Client: What is the target, and where does the binder sit?

Consultant: It is a Roadblock/LAMTOR2 domain-containing protein from Cryptococcus, possibly just one domain of it. The site combines its N-terminal stretch with a largely hydrophobic patch of strands, edged by polar residues.

Client: The target sequence is: MEQLASHPNVIGTIILSRTDNAIIKTTGNVFDGEGGKRYAAAVENIVKSVADALAACTDGEKDELRFMRIRTMKHELIITPDEKYILVVLQDPGQ

The starting nanobody is: QVQLQESGGGLVQAGGSLRLSCAASGGSFRLLTMGWFRQAPGKEREFVAASAEVLGRTYYADSVRGRFTISRDNAKNTVYLEMNSLKPEDTAVYYCAAFWPSVSGGRLVYGDAFWGQGTQVTVSS

Folding the sequences together gives this model.
């Protein structure tokens, strides 16, 4: 894996397949082994729950969840789904 | 699978400008980091610039910062490299690349990438 440029504050990344719920790729030690599996399962649940909740608000109007930013005291989780994949970035929460 | 086709290379005099384009197909363009790499004869392929929209960032090698600008048009699934103030040492085959945005140890990294076939840029003195 070649390093290209500085990008401070990112702790790790995950690429998930939506068709089979498989982890395609991870970076960052937080996502080694069981850590990656726990985050993948959590993110899948978050995406489904948010999409279902919002769909209930719009009475079936067609829409698409495209981007989420979730900040906790310790972390920021950036979740970017499309039809085939979910891209997950875990980073420091910044300021 | 993502397929990449570069265009816009050619011969240009030092101090001149050139714009490269890379059209992508195969889906997920919005999620991918799009980048430019170059390889001069006898040298290893080197990073030039990248656009990682999901990370909200563009990245440049020090040797091109201030002279080259990467941009993308998501509606056209196309990434561009505007090259200004070209120097003979910019002579290389320029490759478009697409890869999943990954960061390790505080740096943008890539492992496997989709590559274009390359376009020659020659800068004469």
């Amino acid at each position: 894996m070649e390093q290209l440029a500085s990008h401070p504050n990112v702790i790790g990344t995950i690429i998930l397949s939506r068709t089979d719920n498989a982890i395609i790729k991870t970076t960052g030690n937080v996502f080694d082994g069981e850590g990656g599996k726990r985050y993948a399962a959590a993110v899948e649940n978050i995406v489904k729950s948010v999409a279902d909740a919002l769909a209930a608000c719009t009475d079936g109007e067609k829409d698409e969840l495209r981007f989420m930013r979730i900040r906790t005291m310790k972390h920021e989780l950036i979740i970017t789904p499309d039809e085939k994949y979910i891209l997950v970035v875990l980073q420091d929460p910044g300021q | 699978q993502v397929q990449l086709q570069e265009s816009g290379g050619g011969l240009v005099q030092a101090g001149g400008s050139l714009r490269l384009s890379c059209a992508a197909s195969g889906g997920s363009f919005r999620l991918l980091t799009m980048g430019w790499f170059r390889q001069a004869p006898g040298k290893e392929r080197e990073f030039v610039a990248a656009s990682a929209e999901v990370l909200g960032r563009t990245y440049y090698a020090d040797s091109v910062r201030g002279r080259f600008t990467i941009s993308r048009d998501n509606a056209k699934n196309t990434v561009y490299l505007e090259m200004n103030s070209l120097k003979p040492e910019d002579t290389a085959v320029y490759y478009c690349a697409a890869f999943w945005p990954s960061v390790s140890g505080g740096r943008l990294v890539y492992g496997d990438a989709f590559w274009g076939q390359g376009t020659q840029v020659t800068v004469s003195s």

How do they meet?

Consultant: Numbering sequentially along each chain, the binder's CDR3 runs alongside target Met1 to His7, making backbone hydrogen bonds. CDR2 lies by target His7, Leu87 and Val89, and CDR1 by Arg66 and Asp82. All structures and binding effects here are computed predictions, not experimental measurements.

Client: The first variant has two CDR3 mutations: threonine in place of Ser102 and tryptophan in place of Arg107. What happens?

Consultant: The pair is predicted to be advantageous and becomes the working design. Thr102 keeps serine's contact with target Thr27 and adds Lys25. Trp107 covers target Gln3 and Ala5, as arginine does, and also reaches Ser6. Binder Ser104 now meets Thr27 too. Broader packing may explain the gain, but neither mutation can be credited alone.

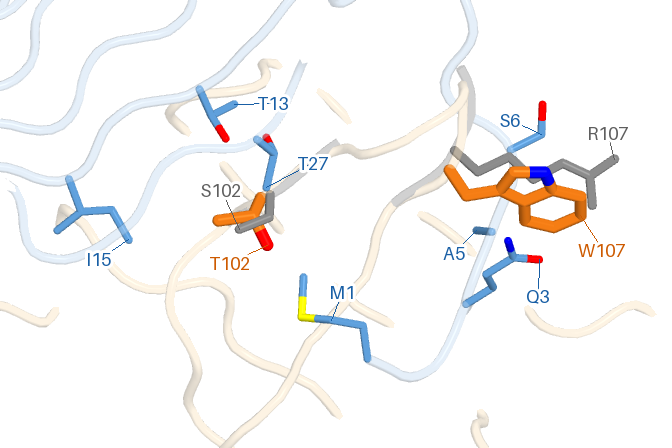
Thr102 and Trp107 near target Gln3, Ala5, Ser6 and Thr27, with old side chains gray, new ones orange and target residues blue. Dashes in these pictures mark polar contacts in a single prediction; the text counts only contacts that most of the models share.

Client: What about serine in place of Trp107?

Consultant: That is predicted to be damaging, so tryptophan stays. Serine makes a hydrogen bond to target Gln3 but loses Ala5 and Ser6. One polar contact apparently cannot replace a broad ring lying along the strand.

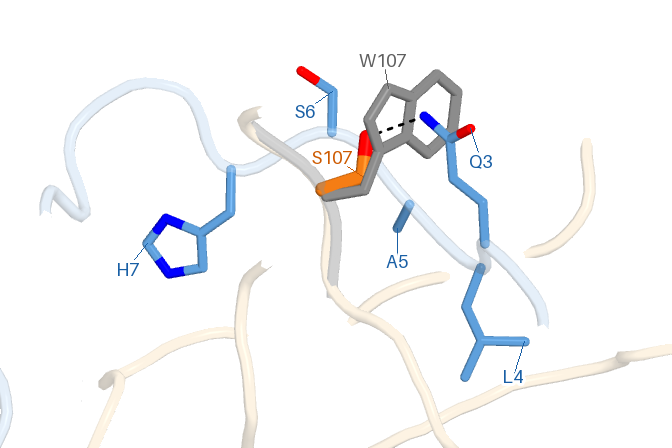
Serine in place of Trp107, beside target Gln3, Ala5 and Ser6.

Client: And glycine in place of Ser28, in CDR1?

Consultant: The prediction is severely damaging. Serine hydrogen bonds to target Asp82, whereas glycine only grazes Asp82 and Tyr85. The binder shifts, gaining some CDR3 contacts while its Phe37 and Phe99 leave target Leu4 and its Tyr59 leaves His7. The hydroxyl may anchor this edge, and glycine may also loosen the loop.

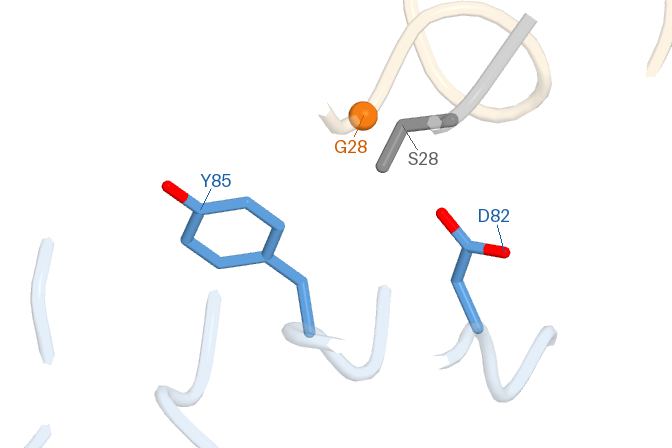
Glycine in place of Ser28, with target Asp82 and Tyr85.

Client: How does lysine in place of Arg30 fare?

Consultant: It is predicted to be damaging. Despite sitting near a like charge, this CDR1 arginine rests against target Arg66 and hydrogen bonds to the backbone of Arg66 and Pro81. Lysine holds no lasting contact, and binder Ser104 loses target Thr27. Arginine's flat, multi-donor guanidinium group probably matters more than its charge.

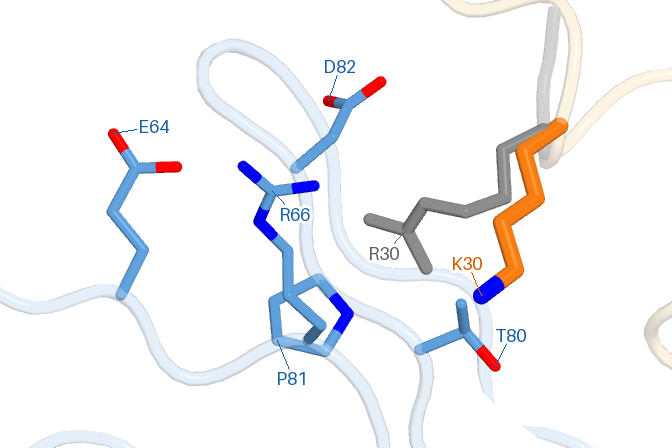
Lysine in place of Arg30, near target Arg66 and Pro81.

Client: Next comes tryptophan in place of Leu31, with isoleucine in place of Val109.

Consultant: Together they are predicted to be highly damaging. In the working design, Leu31 in CDR1 nestles against target Thr80, Asp82 and Tyr85, while Val109 in CDR3 touches Met1, Glu2 and Gln3. The variant cannot be reliably placed on the target. Crowding by tryptophan is plausible, but the two effects cannot be separated.

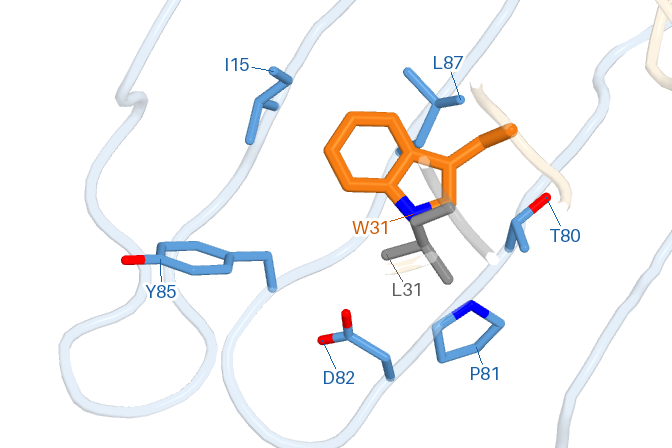
Tryptophan in place of Leu31, with target Thr80, Asp82 and Tyr85.

Client: What does histidine in place of Pro101 do?

Consultant: This CDR3 mutation is predicted to be damaging. Proline sits against target Leu87, while histidine merely brushes His7, Thr13, Leu87 and Val89. Binder Leu108 gains contact with target Ala5, but Ser104 loses Thr27. A compact nonpolar ring that stiffens the loop seems better suited here than a larger, polar one.

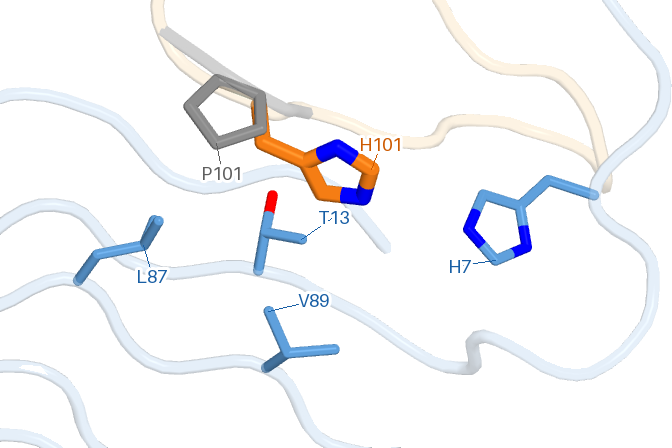
Histidine in place of Pro101, among target His7, Thr13, Leu87 and Val89.

Client: Suppose CDR2 has tryptophan in place of Val54.

Consultant: A damaging effect is predicted. Valine touches target Thr80 and Leu87, and tryptophan trades Thr80 for Val89. Binder Leu55 moves from target Val89 to Val10, and although Pro101 gains a backbone hydrogen bond to Thr13, Arg57 and Phe37 lose contacts. The large ring appears to displace its neighbors.

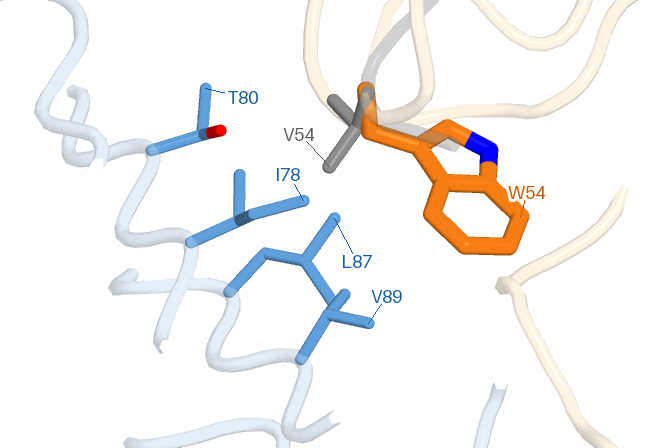
Tryptophan in place of Val54, by target Thr80, Leu87 and Val89.

Client: And lysine in place of Leu31?

Consultant: This is predicted to be very damaging. Leucine's fit against target Thr80, Asp82 and Tyr85 gives way to a complex with no dependable arrangement. Although Asp82 offers an opposite charge, the spot probably needs a medium-sized hydrophobic side chain. That would also fit the earlier variant containing Trp31.

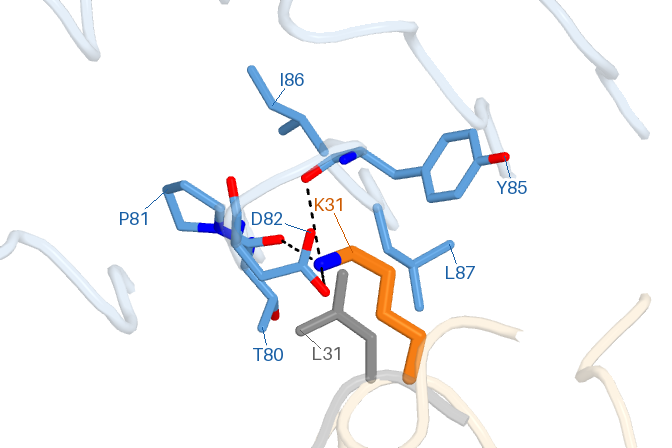
Lysine in place of Leu31, near target Thr80, Asp82 and Tyr85.

Client: How about alanine in place of Val54, plus phenylalanine in place of Tyr59?

Consultant: The CDR2 pair is predicted to be damaging. Alanine still touches target Thr80 and Leu87, with less bulk. Phenylalanine keeps target Ala5 and His7 but lacks the hydroxyl for tyrosine's hydrogen bond to His7. Binder Ser104 also loses Thr27. Thinner packing, the missing bond or both could be responsible.

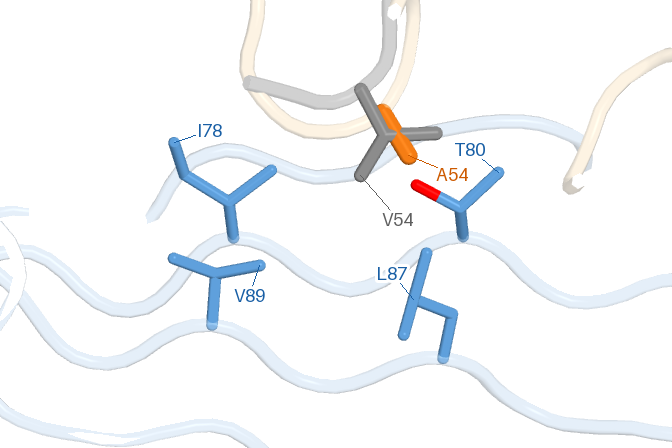
Alanine in place of Val54, beside target Thr80 and Leu87.

Client: What follows from leucine in place of Tyr110, in CDR3?

Consultant: Leucine is predicted to be advantageous, and it joins the working design. It preserves the backbone hydrogen bond with target Glu2 and the packing against Glu2 and Leu4, giving up tyrosine's additional hydrogen bond to Glu2. The contacts alone do not explain the gain, though an aliphatic side chain may fit Leu4 more comfortably.

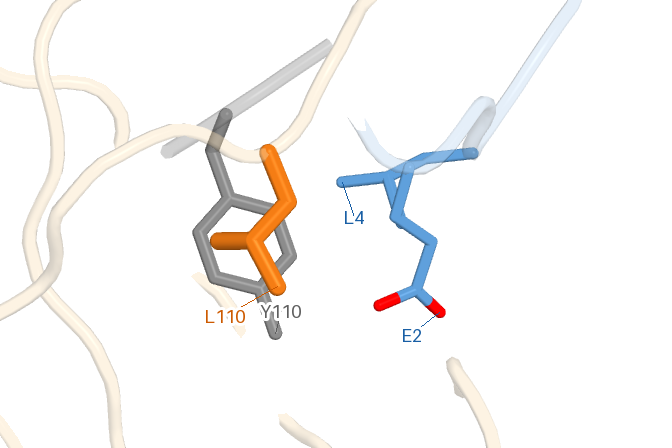
Leucine in place of Tyr110, with target Glu2 and Leu4.

Client: And asparagine in place of Ser28?

Consultant: It is predicted to be damaging. Asparagine keeps the contact serine now has with target Tyr85, but not the hydrogen bond to Asp82, and binder Leu31 loses Tyr85. Since glycine also lacks that bond, a short hydroxyl side chain seems to have the geometry Asp82 needs.

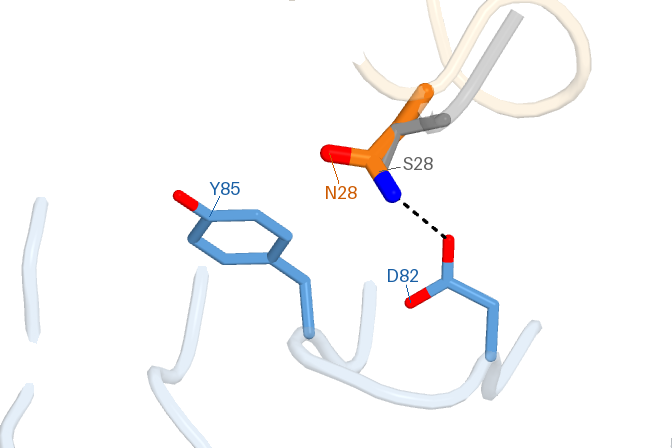
Asparagine in place of Ser28, next to target Asp82 and Tyr85.

Client: What happens with serine in place of Leu55?

Consultant: The predicted effect is strongly damaging. This CDR2 leucine leans against target Val89, and with serine the binder's position becomes uncertain. A small polar residue would presumably leave that hydrophobic surface uncovered.

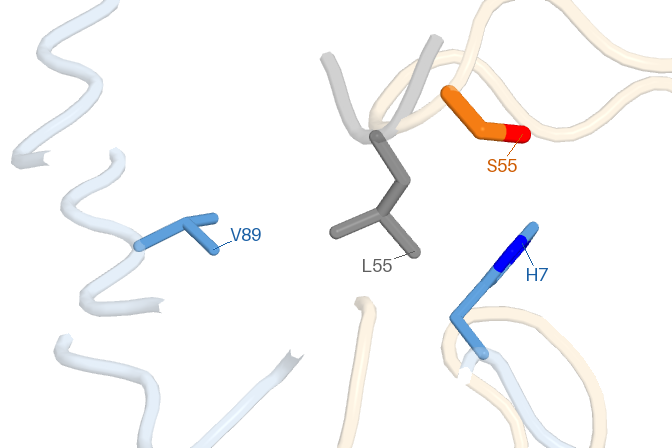
Serine in place of Leu55, near target His7 and Val89.

Client: Take arginine in place of Trp107, together with phenylalanine in place of Leu110.

Consultant: The combination is predicted to be severely damaging. Neither new residue keeps a stable hold, so contacts from position 107 to target Gln3, Ala5 and Ser6 disappear, as do those from 110 to Glu2 and Leu4, backbone bond included. Binder Ser28 also loses Tyr85. The starting design makes contacts with both Arg107 and an aromatic residue at 110, so the cause is unclear.

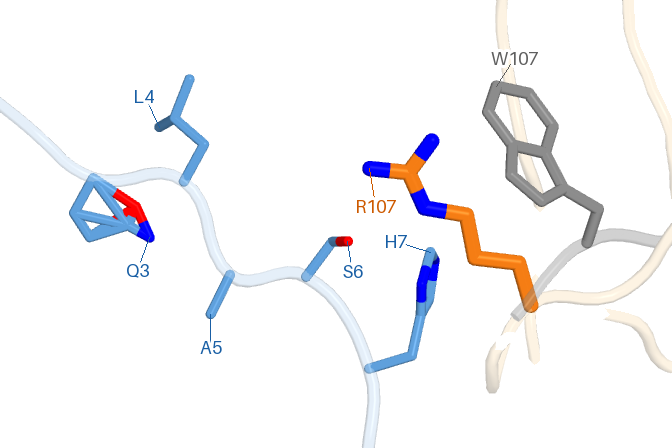
Arginine in place of Trp107, along target Gln3, Ala5 and Ser6.

Client: What about tyrosine in place of Trp107?

Consultant: Tyrosine is predicted to be advantageous and is carried into the working design. It lies against the same target residues, Gln3, Ala5 and Ser6, so the contacts do not reveal why it does better. Perhaps its ring supplies the coverage serine lacks, with less bulk than tryptophan.

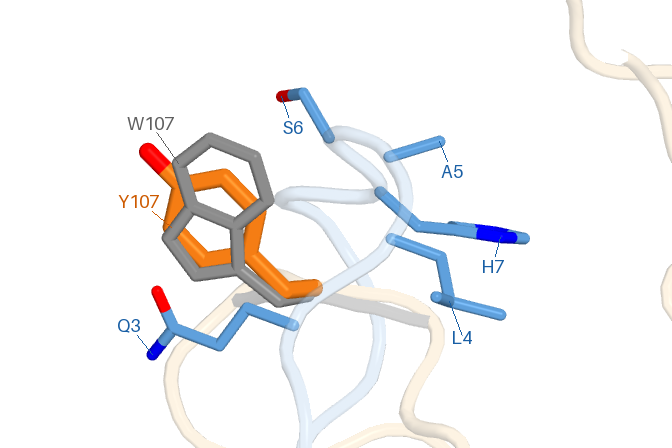
Tyrosine in place of Trp107, by target Gln3, Ala5 and Ser6.

Client: And tyrosine in place of Leu32, in CDR1?

Consultant: That is predicted to be tolerated, with essentially no change, and the working design keeps leucine. Neither side chain consistently touches the target, which may explain the indifference. Binder Thr102 picks up target Ile15 without evident benefit.

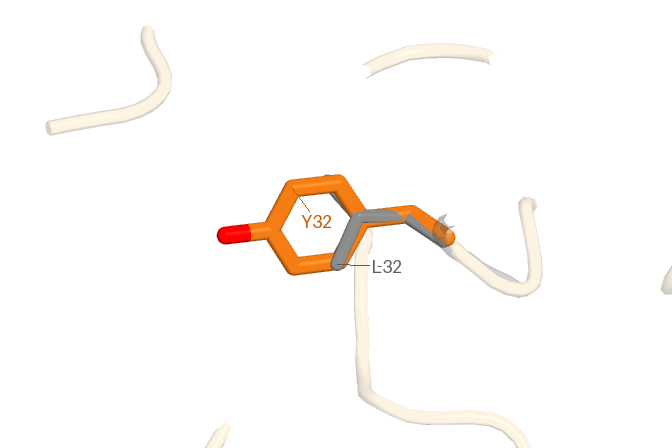
Tyrosine in place of Leu32, with no target residue close enough to draw.

Client: How does valine in place of Thr33 turn out?

Consultant: It is predicted to be damaging, so threonine stays. Neither of these CDR1 residues has a persistent target contact. Elsewhere, binder Arg57 gains a hydrogen bond to the backbone of target Ser6, but Ser104 loses Thr27 and Leu108 loses Leu4. The effect looks indirect: threonine's hydroxyl may help position the binder's loops.

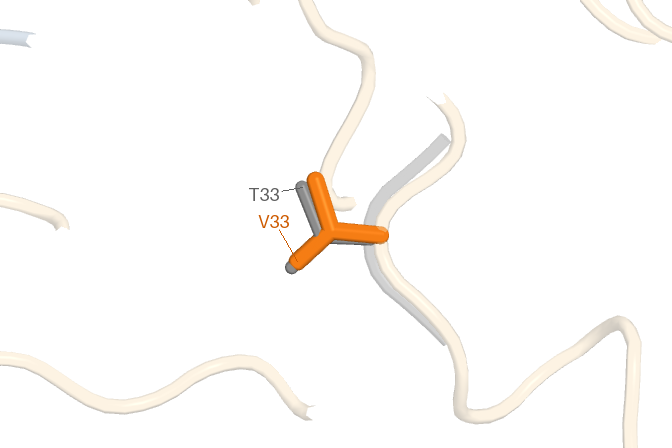
Valine in place of Thr33, with no target residue within drawing range.

Client: Which design comes out best overall?

Consultant: The one carrying Thr102, Tyr107 and Leu110. It is predicted to be far better than the start, and its interface is modelled with confidence.

Its sequence is: QVQLQESGGGLVQAGGSLRLSCAASGGSFRLLTMGWFRQAPGKEREFVAASAEVLGRTYYADSVRGRFTISRDNAKNTVYLEMNSLKPEDTAVYYCAAFWPTVSGGYLVLGDAFWGQGTQVTVSS

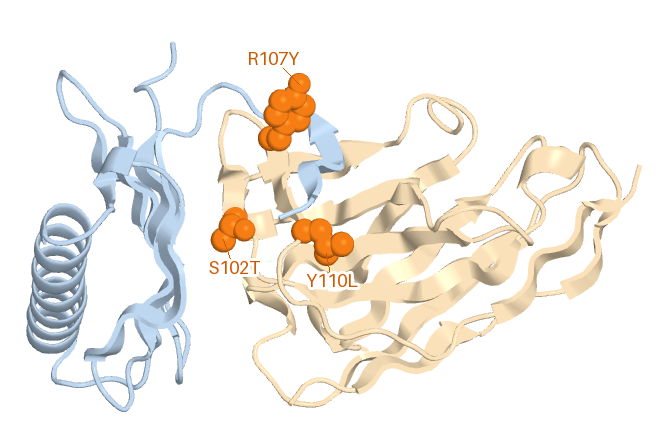
The final complex, with the target pale blue, the binder pale orange and the side chains that differ from the start as orange spheres.

Client: So what does this target want from a binder?

Consultant: The predictions favor a CDR3 that pairs with the target's N-terminal backbone through Gly106, Leu108 and Leu110. They prefer an aromatic ring at 107, with tyrosine the best of those tried, and leucine over tyrosine at 110. Thr102 belongs to the best design but is never tested alone. Binder Phe37, Phe47 and Phe99 surround target Leu4, and Trp100 covers Ile15, Tyr85 and Leu87, though no variant changes them.

Over the patch formed by target Thr80, Tyr85, Leu87 and Val89, the predictions favor modestly sized hydrophobic side chains: the binder's Leu31, Val54, Leu55 and Pro101. At the rim, they favor precise hydrogen bonds, from binder Ser28 to target Asp82 and from Arg30 to the backbone of Arg66 and Pro81.

They argue against polar or oversized residues on that patch, a small side chain at 107, and seemingly conservative swaps at 28, 30 and 33, even where the residue has no steady contact with the target.